User: The target is a peptidyl-prolyl cis-trans isomerase.

Target sequence: MAGRVEAGAVVTIAYELRDADGALLDDEGASVAYLHGGHGGLFPKVEAALEGAGVGHELTLTLEPEDAFGDYDATLLRVESRDAFPEVLTEGMRFEGVPGDETQEGDGRIYTVTGIADEQVVVDGNHPLAGERLWFRCRVTDVRPATADEIRHGHAHGEHAPEDEAQDVDDDRR

Starting nanobody, numbered sequentially along the chain: DVQLQASGGGSVQAGGSLRLSCVASQNIFLLYPVGWYRQVPGSQRERVALIFLLTTDYAGSVEGRFTISRDNAKNSIYLQMNNLKPEDSAVYYCRAEGQDNYWGQGTQVTVSS

Co-folded model of the target and the binder:
């Protein structure tokens, strides 16, 4: 039976992701496989639009922040003392946690320096694409039933090493 | 649940190269930045490299020597480590950034003089 995008299928798409200015955000020809059915392997709006599709189906969507990486959270913008930062400091430098914060048992959030003044540094802990409207295009390149392990784990597994390409090579059987 | 498994460590002489691999049980690389960290016993983890989409970032101590890359089809992130130094000796881990806790087993890198 020809595979269709439905719950319990592993779907492979070739995709193109761009920001609102049209700049490419990932490599051309980028591809991902995900377990269809709301398991979090792909943007929910894209999953919904792919329901029932077959191999070769193409779509283009605009993803608002709520469809993608969320709204910008102004509470993650921090103003910190310059003294907490290294002497050599430039905008765009990134830190795990806020430098000098001894409570750095946080969530592993990355803060990016967005402003430097004589006595203060502005850092931003938002996801790099928070608040961004995105353009997404994709084509379904493969649809297969998930394996029992994939269903149990709730996600698609990656490509495996091809052990069975070795024909007539006895040493390769184990 | 998503698991991240680091591998490819080993012993090498100073100036040598190693390539580490990080395999995720699911491809999260479209959704989350993924980083390589290293840890010497008794110290905090140091982030050495990060990749998200086309963006890469490196700690100053490894810049120009380490290269992070991604292969979506294999659910994998790699760290090519060139011109290794004794101070690069550590257990290396890979991790998805943010609110998730995707940690793999570490892989030991030992660089001898």
């Amino acid at each position: 039976m020809a595979g269709r995008v439905e719950a319990g299928a592993v779907v492979t798409i070739a995709y193109e992701l761009r920001d609102a200015d049209g700049a490419l955000l990932d490599d051309e020809g980028a591809s991902v496989a995900y377990l269809h059915g709301g398991h979090g392997g792909l943007f929910p709006k894209v999953e919904a639009a792919l329901e029932g599709a077959g191999v070769g189906h193409e779509l283009t969507l605009t993803l608002e922040p709520e469809d993608a990486f969320g709204d910008y959270d102004a509470t993650l913008l921090r103003v910190e003392s310059r003294d907490a930062f290294p002497e050599v400091l430039t905008e765009g430098m990134r830190f795990e946690g806020v430098p000098g914060d001894e409570t750095q048992e946080g969530d592993g959030r990355i803060y990016t320096v967005t402003g430097i003044a004589d006595e203060q540094v502005v850092v931003d802990g938002n996801h790099p694409l928070a608040g961004e409207r995105l353009w997404f295009r994709c084509r379904v390149t493969d649809v297969r039933p998930a394996t029992a392990d994939e269903i149990r784990h709730g996600h698609a597994h990656g490509e495996h090493a091809p052990e069975d390409e070795a024909q007539d090579v006895d040493d390769d059987r184990r | 649940d998503v698991q991240l498994q680091a591998s490819g460590g080993g012993s090498v002489q100073a100036g040598g190269s190693l390539r580490l691999s990080c395999v995720a049980s699911q491809n999260i690389f479209l959704l989350y930045p993924v980083g390589w960290y290293r840890q010497v016993p008794g110290s905090q983890r140091e982030r050495v490299a990060l990749i998200f989409l086309l963006t890469t970032d490196y700690a100053g101590s490894v810049e120009g020597r380490f290269t992070i890359s991604r292969d979506n089809a294999k659910n994998s992130i790699y760290l090519q480590m060139n011109n290794l130094k004794p101070e690069d000796s550590a257990v290396y881990y890979c991790r998805a950034e943010g609110q998730d806790n995707y940690w793999g087993q570490g892989t030991q890198v030992t660089v001898s003089s």

The structures and changes in binding discussed here all come from computation, not measurement.

The binder's F52, in CDR2, rests against target F69, H127, P128 and L129. Does F52V leave predicted binding unchanged?

Expert: Yes, about unchanged, so the starting design remains the template. V52 only grazes target H127 and P128, while binder P33 now meets H127, which may offset the loss of the ring.

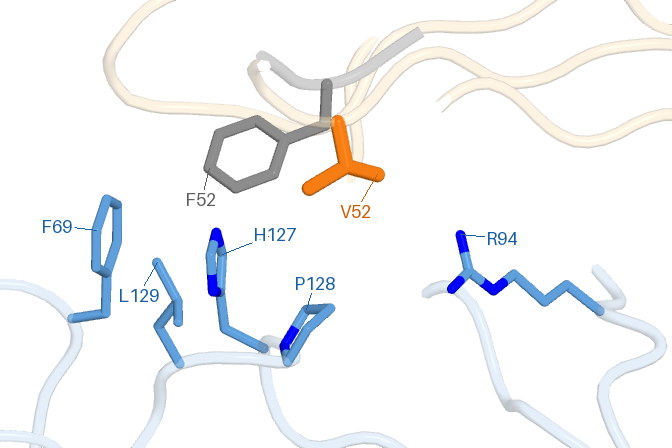
F52V near target F69, H127, P128 and L129, with the old side chain gray, the new one orange and target residues blue. Only one of the repeated predictions is pictured each time, with dashes for its possible hydrogen bonds; the text follows the consensus of the predictions, so the two can differ.

User: F52H/Q99R/N101D changes that same phenylalanine and two CDR3 residues with no steady target contact. Does this design show enhanced predicted affinity over the template?

Expert: No, it is greatly diminished. The binder shifts, H52 touches only target F69, and R99 and D101 find no stable partners. A polar ring may suit this largely nonpolar patch poorly, though the new charges could also be responsible.

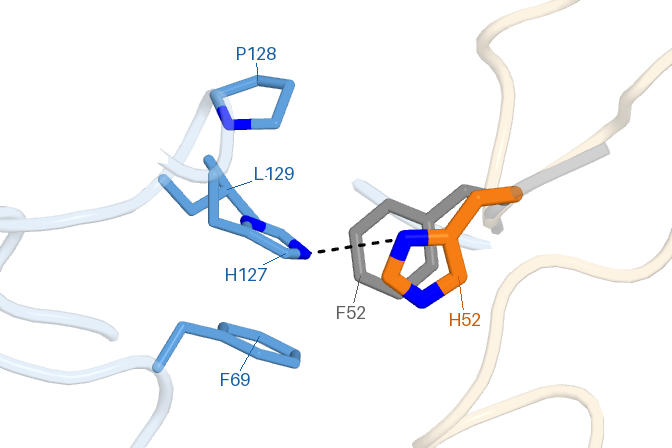
F52H beside target F69, H127, P128 and L129.

User: Binder L31, in CDR1, touches target F43, and L53, in CDR2, touches L25 and D26. Determine whether predicted binding rises after L31P/L53V.

Expert: No, it falls steeply. The binder cannot be placed reliably, so there are no new contacts to interpret. Proline might distort CDR1 and valine might be too short, but their effects cannot be separated.

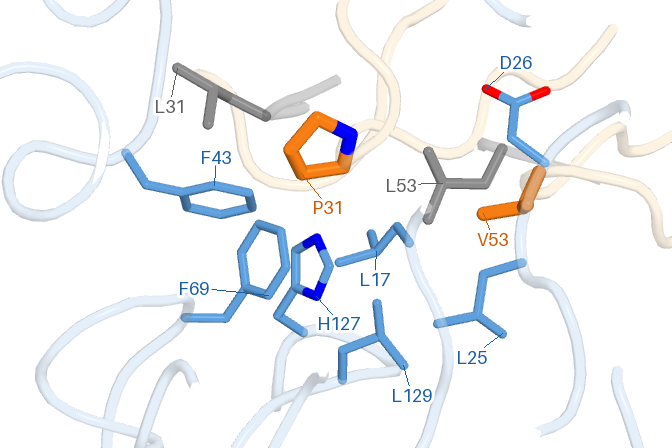
L31P and L53V with target L25, D26 and F43.

User: Binder L50, in CDR2, only brushes target R94. Does L50Y leave predicted binding unchanged?

Expert: No, binding goes up, and this design becomes the template. Y50 makes substantial contact with R94. The likely reason is that tyrosine reaches farther and offers a flat aromatic face, a good partner for arginine's positively charged group.

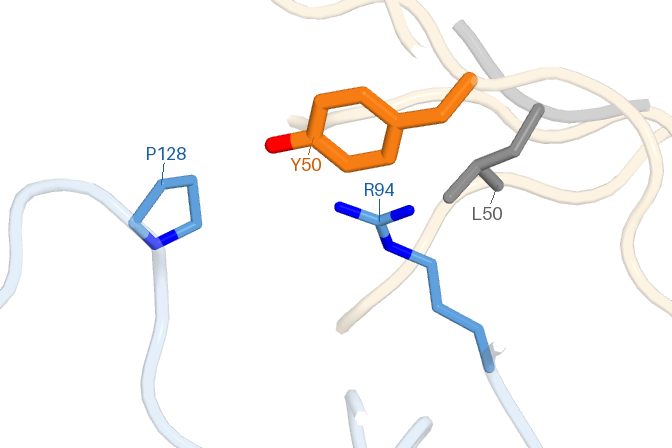
L50Y beside target R94 and P128.

User: In the template, binder L31 touches target F43 and hydrogen-bonds through its backbone to H127, P33 touches P128, and L53 touches L25 and D26. Does L31M/P33L/L53Y show enhanced predicted affinity?

Expert: Yes, enhanced, and all three mutations are carried forward. M31 lies along target G41, L42 and F43, L33 stays against P128, and Y53 adds L17 and F69. As the binder shifts, its E97 replaces D57 in a salt bridge with target R94, its Q99 reaches the A68 backbone, and its N72 loses a hydrogen bond to S31. Fuller coverage of hydrophobic surface probably helps, but no single mutation can take the credit.

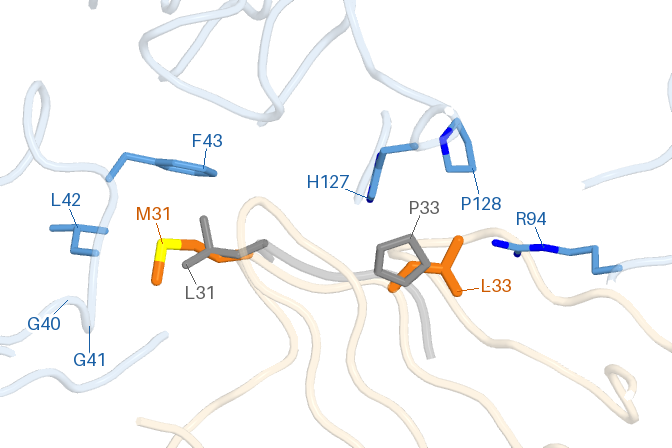
L31M and P33L near target G41, L42, F43 and P128.

User: Binder L30 sits against target Y15 and F43, Y53 against L17, L25, D26 and F69, and Y58 has no steady contact. Determine whether predicted binding rises after L30N/Y53Q/Y58F.

Expert: No, it drops sharply, and no dependable arrangement of the complex emerges. Putting polar amides in place of side chains that cover hydrophobic surface is a plausible cause.

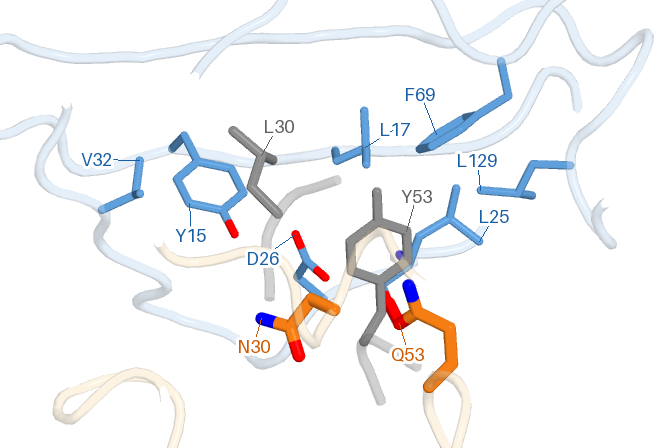
L30N and Y53Q with target Y15, L17, L25 and F69.

User: Y50V/Y53R replaces the binder tyrosine against target R94 and the one reaching L17 and F69. Is predicted binding unchanged?

Expert: No, it goes far down. V50 hardly reaches R94. R53 forms a salt bridge with target D26 but gives up L17 and F69. Binder F52 also loses F69, and L54 loses its backbone hydrogen bond to target L25. The new charge pair apparently cannot repay these losses.

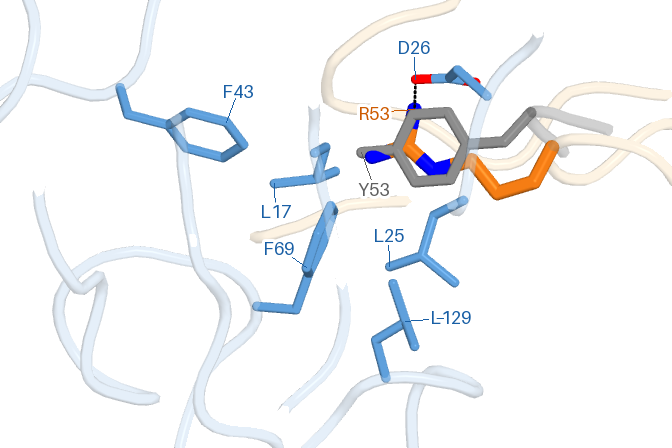
Y53R among target L17, L25, D26 and F69.

User: Binder N27, in CDR1, touches target V32, and Y53 still spans L17, L25, D26 and F69. Does N27D/Y53F show enhanced predicted affinity over the template?

Expert: No, diminished. Both new residues keep the same partners, although the binder shifts and its Q99 leaves target A68 and F69. The contacts do not reveal whether the added charge or the missing hydroxyl is at fault.

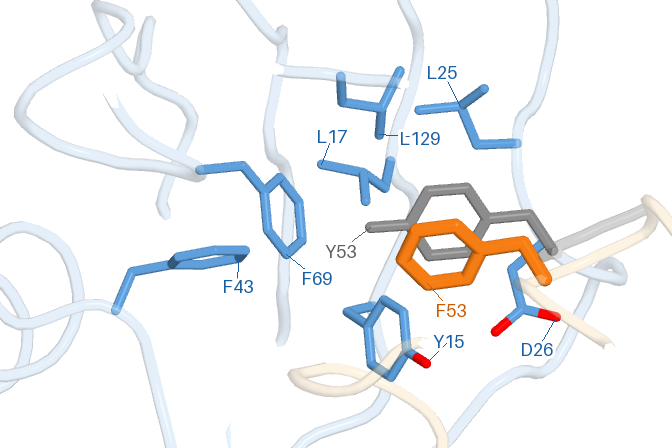
Y53F among target L17, L25, D26 and F69.

User: Binder M31 lines target G41, L42 and F43, F52 touches F69, H127 and L129, and Y53 has the same neighbors as before. Determine whether predicted binding rises after M31Y/F52H/Y53L.

Expert: No, it falls a long way. Y31 keeps only target F43, H52 loses H127, and L53 loses F69. The binder moves, and its Q99 lets go of target A68. Contact thins at every mutated site, so the cost may be shared.

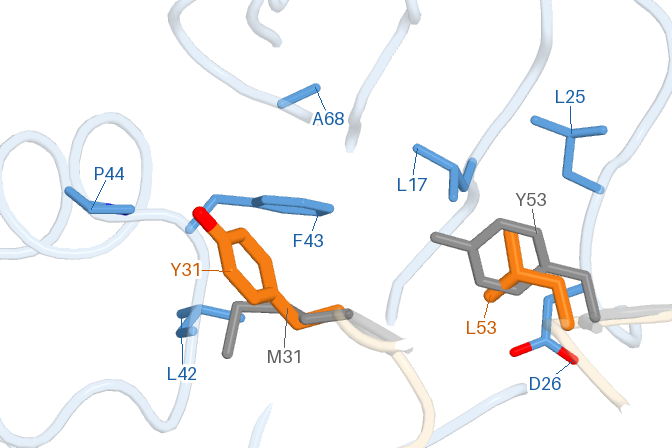
M31Y and Y53L near target L17, L25, L42 and F43.

User: Binder E97, in CDR3, forms a salt bridge with target R94 and hydrogen-bonds through its backbone to H127. Does E97S leave predicted binding unchanged?

Expert: No, binding goes down heavily. S97 loses both interactions and only skims H127. Since this is the sole mutation, it is good evidence that the glutamate matters, probably for both its charge and its reach.

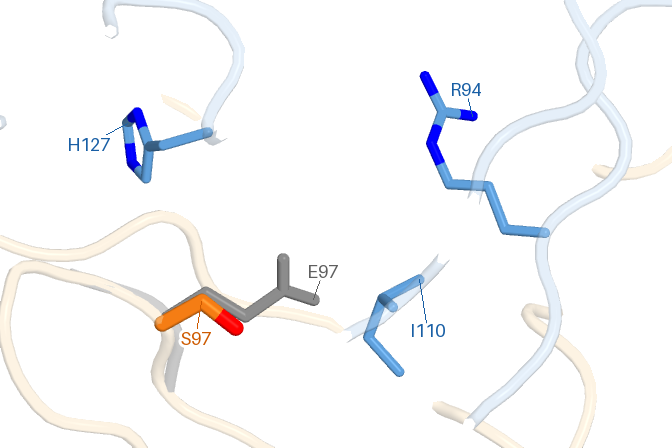
E97S near target R94, I110 and H127.

User: Binder N27 touches target V32, while R95, in CDR3, touches I110 and hydrogen-bonds to the G108 backbone. Does N27Y/R95Q show enhanced predicted affinity?

Expert: Yes, enhanced, making this the new template. Y27 keeps V32 and adds both packing and a hydrogen bond with target Y15. Q95 stays against I110, and binder N101 takes over the bond to G108. Binder Q26 also gains a hydrogen bond to the target's G40 backbone. The tyrosine's extra reach is a plausible explanation, though Q95 may contribute.

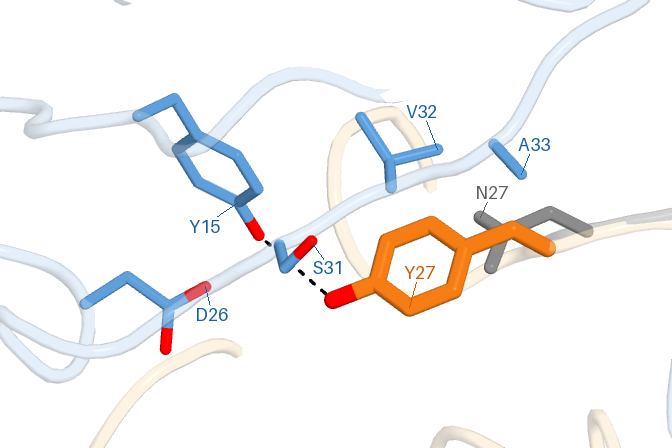
N27Y beside target Y15 and V32.

User: Binder Y53 contacts target L17, L25, D26 and F69, and G98, in CDR3, just grazes H127. Determine whether predicted binding rises after Y53Q/G98H.

Expert: No, it falls markedly. H98 touches target F69 and hydrogen-bonds to the A68 backbone, but Q53 loses L17 and F69, and binder E97 loses its backbone bond to H127. The missing ring may be the problem, or replacing glycine may strain CDR3.

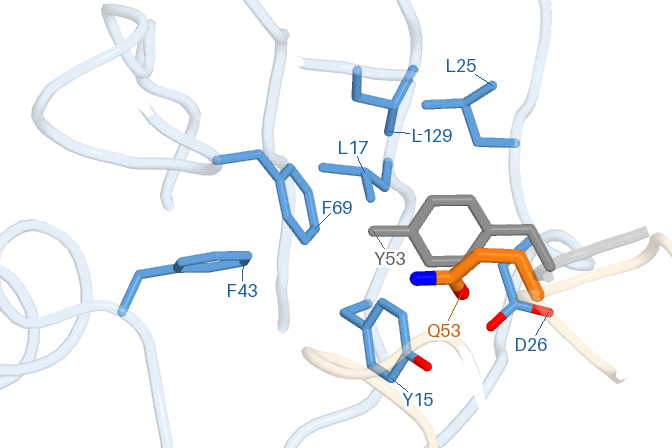
Y53Q among target L17, L25, D26 and F69.

User: Binder L54, in CDR2, lies along target L25, D26 and D27, with a backbone-to-backbone hydrogen bond to L25. Does L54H leave predicted binding unchanged?

Expert: Yes, essentially unchanged, and the template keeps L54. H54 covers the same stretch and hydrogen-bonds to target D27 and the L24 and L25 backbones, while binder Y53 loses F69. The new bonds may do little more than replace bonds to water.

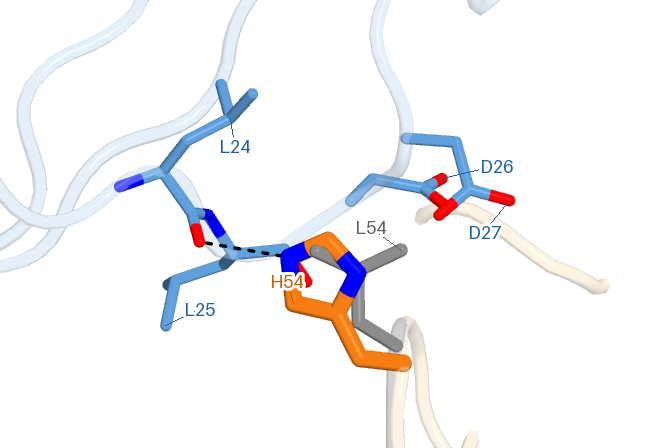
H54 from the L54H mutation alongside target L24, L25, D26 and D27.

User: Binder M31 rests on target G41, L42 and F43. Does M31F show enhanced predicted affinity over the template?

Expert: No, it is strongly diminished. F31 keeps those neighbors and adds target F69, yet binder Q26 loses its bond to G40, S25 leaves H155, and L30 trades F136 for L42. The rigid ring seems to unsettle the surrounding CDR1 contacts in a way flexible methionine does not.

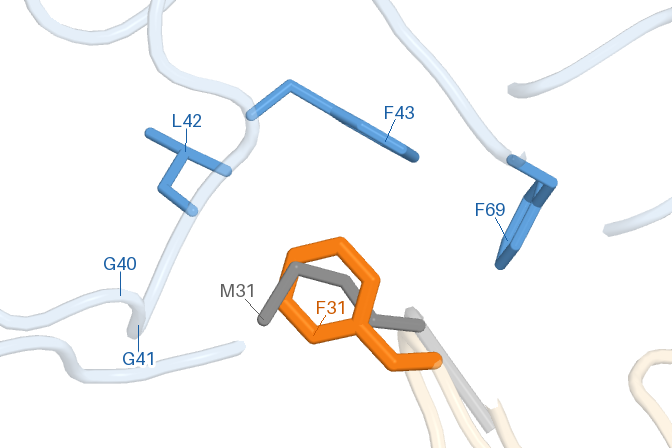
M31F near target G41, L42, F43 and F69.

User: Binder Q26 hydrogen-bonds to target G40 and H155, M31 lines G41 through F43, and E97 pairs with R94 and touches I110 and H127. Determine whether predicted binding rises after Q26K/M31Q/E97F.

Expert: No, it falls substantially. K26 bonds to the target's H39 backbone instead, Q31 bonds to the F43 backbone but leaves G41, and F97 keeps only H127. Binder framework residues E46 and R47 also lose ties to target F95 and R94. Losing the salt bridge probably contributes, in line with E97S.

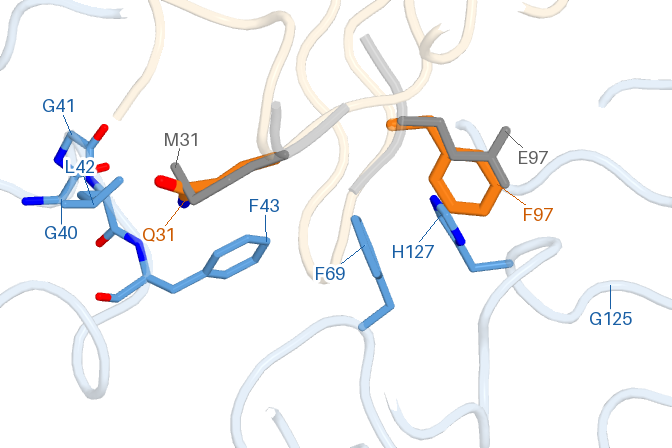
M31Q and E97F near target L42, F43 and H127.

User: Binder Y27 touches target V32 and hydrogen-bonds to Y15, and N101 bonds to the G108 backbone. Does Y27F/N101W leave predicted binding unchanged?

Expert: Yes, roughly unchanged, so the template stays. F27 keeps V32 and trades Y15 for G41. W101 spreads over target D107, G108 and R109 and bonds to the D107 backbone, while binder Q26 and L54 lose their bonds to target G40 and L25. Gains and losses may cancel.

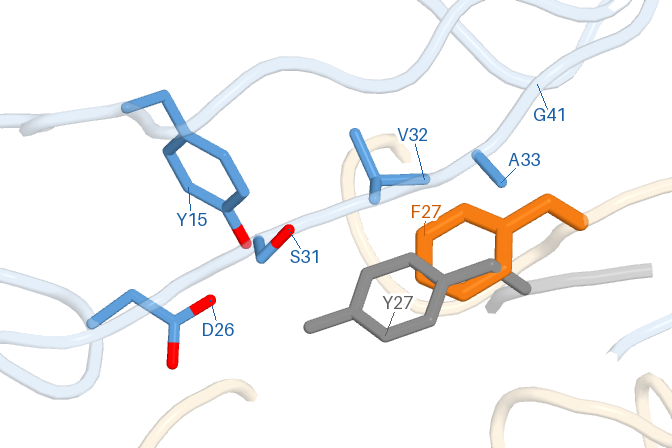
Y27F near target Y15, V32 and G41.

User: Which design is best overall, and what does this target want from a binder?

Expert: The best is N27Y/L31M/P33L/L50Y/L53Y/R95Q, with a confidently modelled interface and far better predicted binding than the start.

Its sequence: DVQLQASGGGSVQAGGSLRLSCVASQYIFLMYLVGWYRQVPGSQRERVAYIFYLTTDYAGSVEGRFTISRDNAKNSIYLQMNNLKPEDSAVYYCQAEGQDNYWGQGTQVTVSS

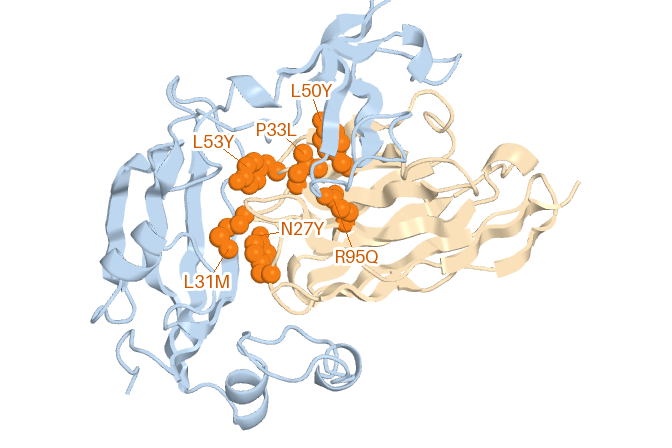
The final complex, with the target pale blue, the binder pale orange and side chains that differ from the start as orange spheres.

The predictions favor hydrophobic coverage by CDR1 and CDR2: an aromatic residue at 27 by target Y15 and V32, leucine at 30 against Y15 and F43, flexible methionine at 31 along G41 through F43, and tyrosine at 53 reaching L17 and F69. They also favor engaging target R94 with both an aromatic ring at 50 and glutamate at 97. These two positions, along with 31, have the clearest support from single mutations. The binder's framework adds salt bridges, from R45 to target E96 and from R70 to target D26.

Binder positions 52 and 54 look more tolerant, accepting valine and histidine respectively in the templates tested. The predictions argue against an aromatic ring at 31 or removing the glutamate at 97. Designs with histidine at 52, or a smaller or more polar residue in place of Y53, also fare poorly, though always alongside other mutations. An added salt bridge or hydrogen bond is not expected to help when it comes at the cost of established packing.